# Mutating a nanobody against N-(5'-phosphoribosyl)anthranilate isomerase

The target is N-(5'-phosphoribosyl)anthranilate isomerase from Chloroflexota.

Target sequence: MTRVKICGISEAAYALAAAEAGADFIGLVFAPSKRQVTVDKAGEIILALKRLPSPPLAVGVFVNTPAHEVNRIAECCRLDWVQLSGDESWEYCKDIERPIIKAIHVPNWKHEEETLDDLSIGHKLLKGRAFICLLDSHVEGSYGGTGQTFDWGLAGQVSQRFPVIIAGGLSPENVGQAIKLVRPWGVDVSSGVETEGVKDVAKIKAFIRAVKKADKERQKQGLRTKKAEEDGR

Starting nanobody, numbered sequentially: QVQLVETGGGLVQPGGSLRLSCTASGFDDDDLFMTWYRQAPGKQRELVAVITISDDGTNYTDSVRGRFTISRDNTKNMVYLQMNSLKPEDTAVYYCNVLPGTSWGQGTQVTVSS

All structures and outcomes here are computed predictions, and none has been measured.

## Glycine in place of Asp30, lysine in place of Thr52

The binder's Asp30, in CDR1, forms a salt bridge with target Arg3 and hydrogen bonds to target Met1 and Trp185. Its Thr52, in CDR2, grazes target Gly128. What follows when both change?

Prediction: Predicted affinity rises sharply, and this variant becomes the parent sequence. Gly30 hydrogen-bonds through its backbone to target Arg3 and Trp185, while Lys52 only brushes target His123. Glycine's flexibility may help the loop settle, though neither mutation is tested alone.

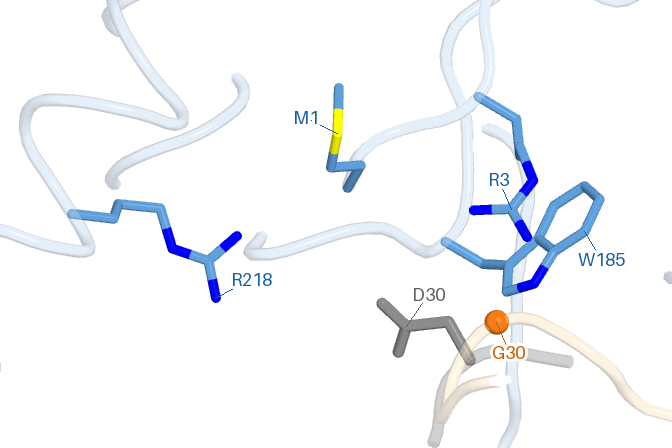
Glycine (orange) in place of Asp30 (gray), with target Met1, Arg3 and Trp185 (blue). Only one of the repeated predictions is pictured each time, with dashes for its possible hydrogen bonds; only those that persist from model to model count as bonds in the text.

## Asparagine in place of Thr58, alanine in place of Thr102

Thr58 in CDR2 skims target Lys127 and Gly128, and Thr102 in CDR3 rests against target Leu57. How does replacing both threonines fare?

Prediction: The variant ranks worse and is dropped. Both positions keep their contacts, but binder Val50 loses target Ala130, perhaps through a small shift in the pose.

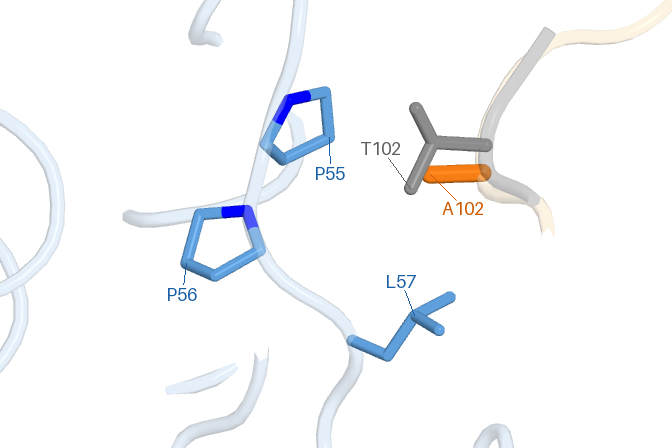
Alanine in place of Thr102, with target Pro55, Pro56 and Leu57.

## Aspartate in place of Gly30, isoleucine in place of Thr102

The binder's Gly30 backbone bonds to target Arg3 and Trp185, and its Thr102 meets target Leu57. What if aspartate returns alongside isoleucine?

Prediction: This is a far poorer predicted binder, with no reliable placement on the target. That fits a preference for glycine at 30, but isoleucine could also be responsible.

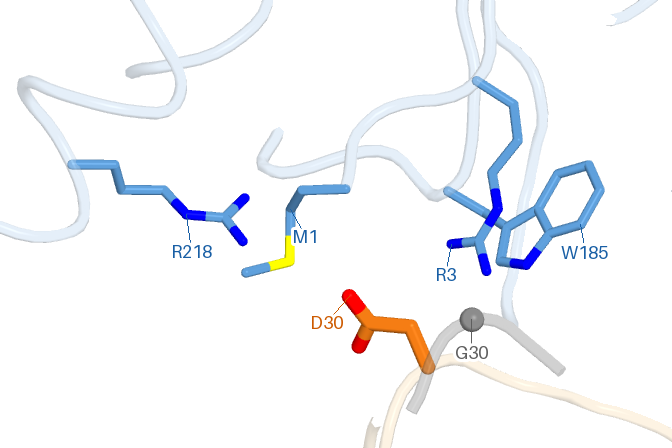
Aspartate in place of Gly30, with target Met1, Arg3 and Trp185.

## Lysine in place of Gly30, threonine in place of Leu32

In CDR1, Gly30 supplies backbone hydrogen bonds and Leu32 lies against target Pro163 and Trp185. What do two polar side chains do here?

Prediction: They are expected to reduce affinity greatly. The pose becomes uncertain, possibly because lysine restricts the backbone or threonine covers less nonpolar surface.

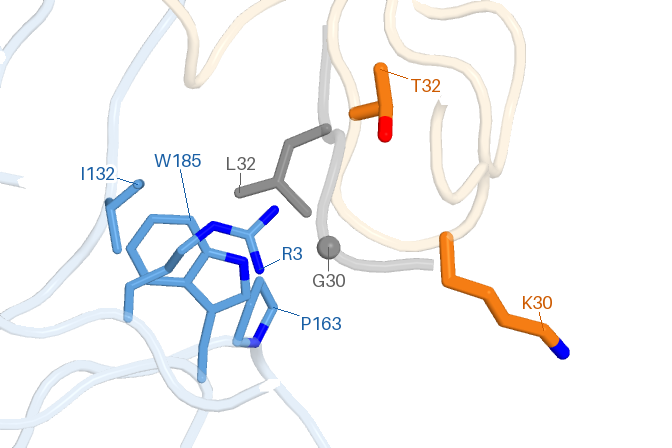
Lysine in place of Gly30 and threonine in place of Leu32, overlaid on the parent's pose by target Arg3, Pro163 and Trp185.

## Aspartate in place of Leu32, glycine in place of Thr102

The binder's Leu32 contacts target Pro163 and Trp185, and its Thr102 contacts target Leu57. How does this pair compare?

Prediction: It ranks far worse, without a dependable pose. Burying a charge against nonpolar rings is probably costly, and glycine offers the target's leucine no side chain.

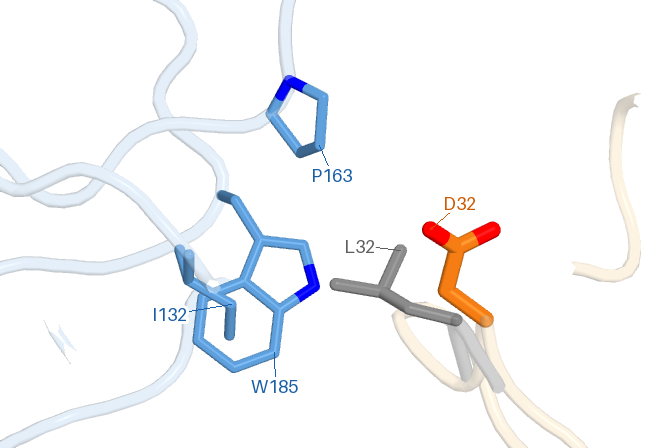
Aspartate in place of Leu32, overlaid on the parent's pose by target Ile132, Pro163 and Trp185.

## Tyrosine in place of Phe33, serine in place of Gly101

Phe33 in CDR1 sits against target Ala130 and Phe131, while Gly101 in CDR3 grazes target Leu57. What do two added hydroxyls bring?

Prediction: Predicted affinity falls steeply. Tyr33 hydrogen-bonds to the backbone of target Arg129 and Phe131, but binder Gly30 loses target Arg3 and binder Val50 loses target Ala130. Accommodating either hydroxyl may displace other contacts.

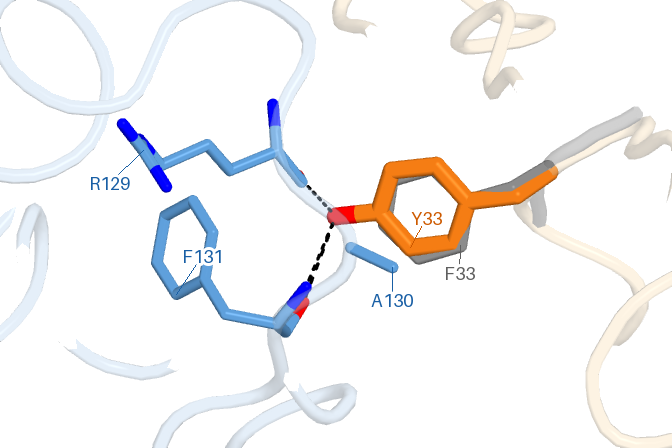
Tyrosine in place of Phe33, with target Arg129, Ala130 and Phe131.

## Asparagine in place of Phe33

What happens when a small amide replaces the binder's ring beside target Ala130 and Phe131?

Prediction: This mutation alone is predicted to diminish binding greatly. No trustworthy pose emerges, suggesting that the ring's nonpolar packing anchors the binder.

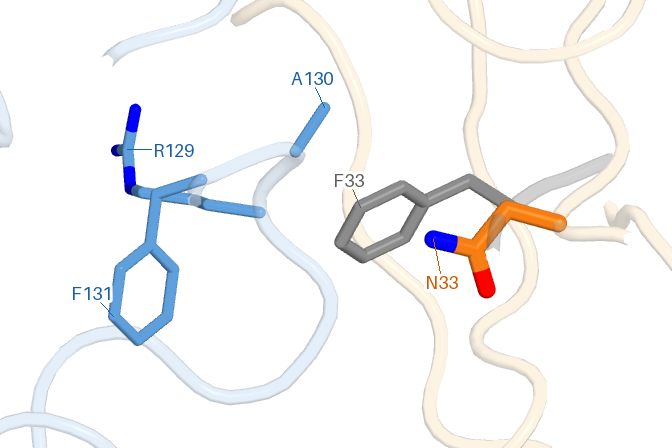
Asparagine in place of Phe33, overlaid on the parent's pose by target Ala130 and Phe131.

## Lysine in place of Phe33, phenylalanine in place of Leu99

Binder Phe33 meets target Ala130 and Phe131, and Leu99 in CDR3 leans on target Pro99. How do a charge and a new ring fare?

Prediction: The variant ranks far worse and cannot be placed with confidence. Losing Phe33 may be explanation enough, leaving the effect of Phe99 unknown.

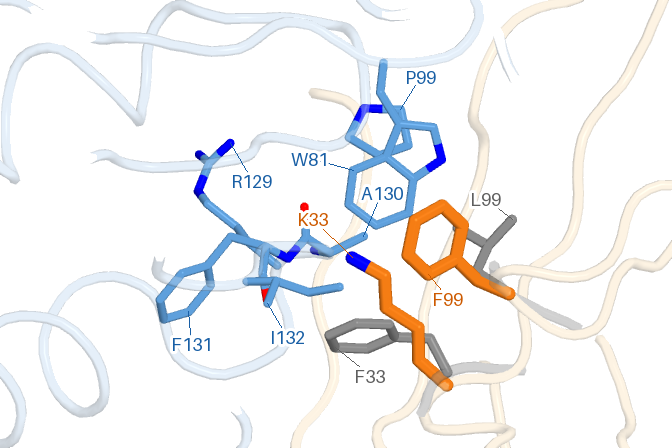
Lysine in place of Phe33 and phenylalanine in place of Leu99, overlaid on the parent's pose by target Trp81, Pro99 and Phe131.

## Phenylalanine in place of Leu32, methionine in place of Leu99

These binder leucines touch the target at Pro163 and Trp185, and at Pro99, respectively. What comes of other hydrophobic shapes?

Prediction: The result is a much poorer predicted binder with an unresolved pose. Shape apparently matters, beyond hydrophobicity, at one or both positions.

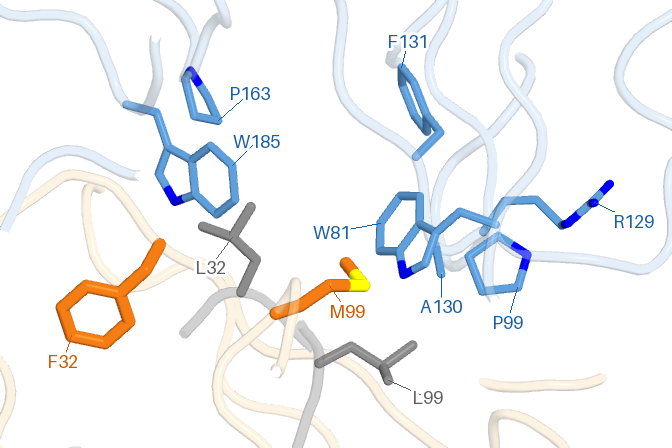
Phenylalanine in place of Leu32 and methionine in place of Leu99, with target Pro99, Pro163 and Trp185.

## Phenylalanine in place of Val50, tryptophan in place of Leu99

Val50 in CDR2 contacts target Gly128 and Ala130, and binder Leu99 contacts target Pro99. What does extra bulk do?

Prediction: It is expected to reduce affinity severely. The binder has no convincing placement, perhaps because one or both rings crowd the interface.

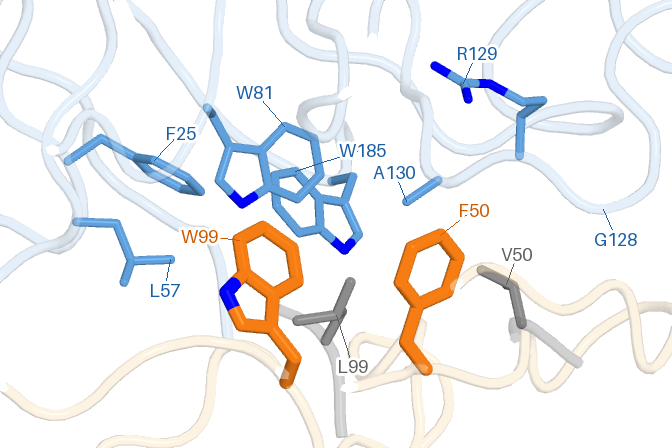
Phenylalanine in place of Val50 and tryptophan in place of Leu99, with target Trp81, Gly128 and Ala130.

## Glutamate in place of Asp31, tryptophan in place of Phe33

In CDR1, Asp31 forms a salt bridge with target Arg3, and Phe33 touches target Ala130 and Phe131. How do their larger relatives compare?

Prediction: Predicted affinity falls a long way. The salt bridge survives and Trp33 reaches target Trp81, but binder Gly30 loses target Arg3 and binder Val50 loses its packing. As with tyrosine, a larger ring may shift the binder.

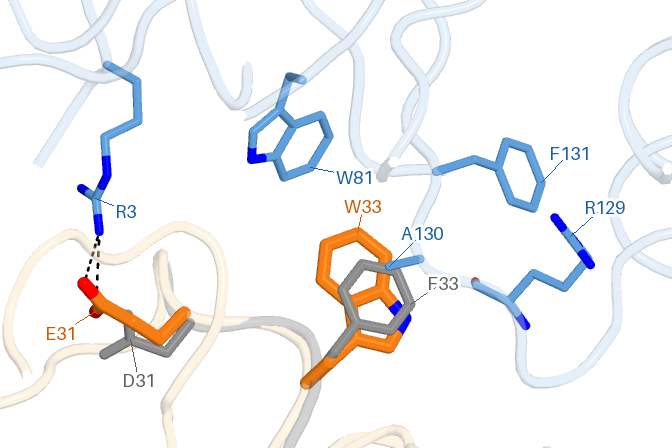
Glutamate in place of Asp31 and tryptophan in place of Phe33, with target Arg3, Trp81 and Phe131.

## Tyrosine in place of Asp31

Binder Asp31 pairs with the positive charge of target Arg3. What if a neutral aromatic takes over?

Prediction: The mutation is expected to enhance affinity and joins the parent sequence. Tyr31 only brushes target Arg3, which loses its salt bridges to both binder Asp31 and Asp28. The contacts do not explain the gain.

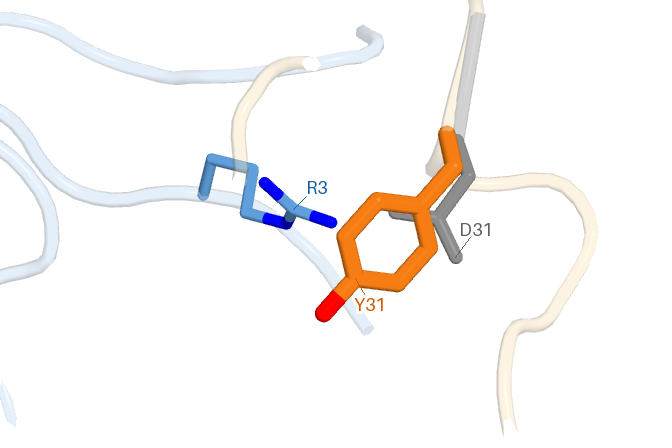
Tyrosine in place of Asp31, with target Arg3.

## Serine in place of Leu99

Binder Leu99 rests on target Pro99. How does a small polar residue do there?

Prediction: Serine ranks far worse, leaving the pose in doubt. It probably cannot supply the nonpolar contact that leucine makes.

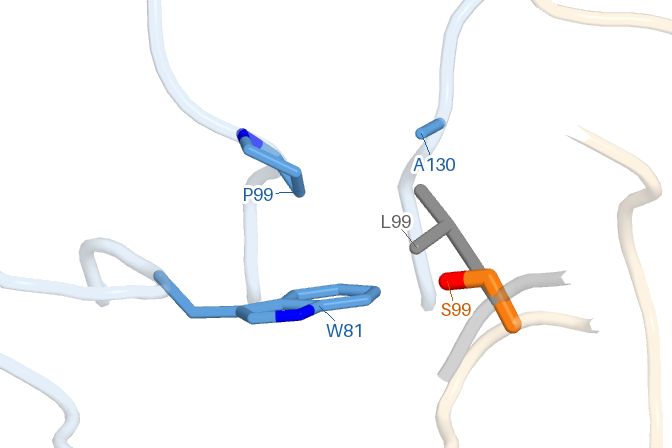
Serine in place of Leu99, with target Trp81, Pro99 and Ala130.

## Asparagine in place of Tyr31

Binder Tyr31 lightly touches target Arg3. What does exchanging its ring for an amide do?

Prediction: Predicted affinity is essentially unchanged, and the parent sequence keeps tyrosine. Asn31 makes similarly faint contact, so the earlier gain may reflect removing a charge more than adding a ring.

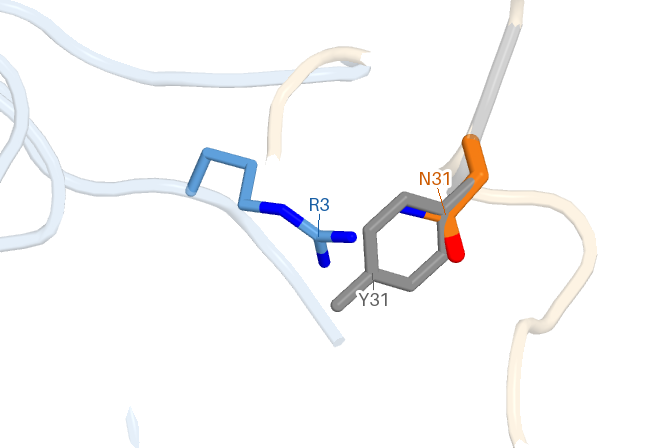
Asparagine in place of Tyr31, with target Arg3.

## Threonine in place of Lys52, serine in place of Gly57

In CDR2, Lys52 grazes target His123, and Gly57 skims target Lys127 and Gly128. What comes of restoring threonine while adding serine?

Prediction: The pair is predicted to boost binding, and both enter the parent sequence. Ser57 lies against target Lys127 and hydrogen-bonds to the backbone of target Gly128, while Thr52 makes only glancing contact. Serine seems the likelier contributor, though no variant isolates it.

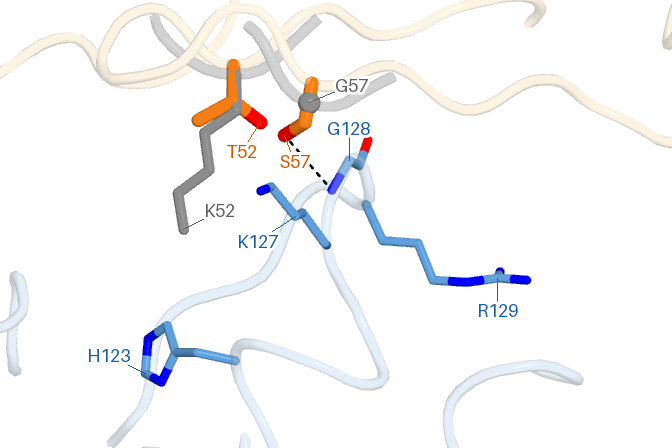
Threonine in place of Lys52 and serine in place of Gly57, with target His123, Lys127 and Gly128.

## Glycine in place of Leu32

Binder Leu32 still meets target Pro163 and Trp185. What does another glycine in CDR1 do?

Prediction: The variant is a far poorer predicted binder. Gly32 makes no lasting contact, and binder Gly30 loses both hydrogen bonds to the target. Leucine probably holds the neighbouring backbone in position as well as covering nonpolar surface.

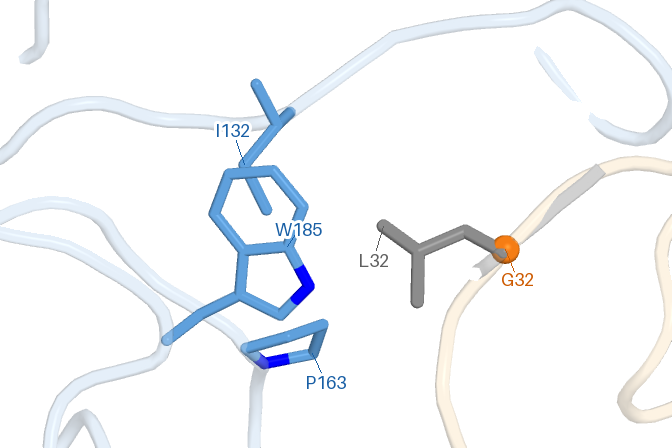
Glycine in place of Leu32, with target Ile132, Pro163 and Trp185.

## What the predictions favor

The best design overall: QVQLVETGGGLVQPGGSLRLSCTASGFDDGYLFMTWYRQAPGKQRELVAVITISDDSTNYTDSVRGRFTISRDNTKNMVYLQMNSLKPEDTAVYYCNVLPGTSWGQGTQVTVSS

It carries glycine in place of Asp30, tyrosine in place of Asp31 and serine in place of Gly57. It ranks far better than the start, with a confidently modelled interface.

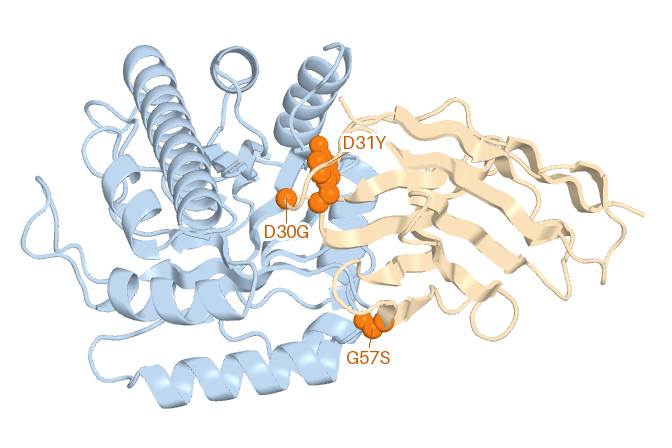
The final complex, with the target pale blue, the binder pale orange and the mutated side chains as orange spheres.

The predictions favor three nonpolar binder anchors: Leu32 on target Pro163 and Trp185, Phe33 on target Ala130 and Phe131, and Leu99 on target Trp81 and Pro99. Binder Pro100 also contacts target Phe25, Trp81 and Trp185, but is never varied.

Around these, they favor a neutral residue at binder position 31 and, on the evidence of paired mutations only, glycine at 30, valine at 50, serine at 57 and threonine at 102. They disfavor small or polar replacements for the anchors, and every variant with a larger ring at an anchor also ranks far worse, even when it adds hydrogen bonds.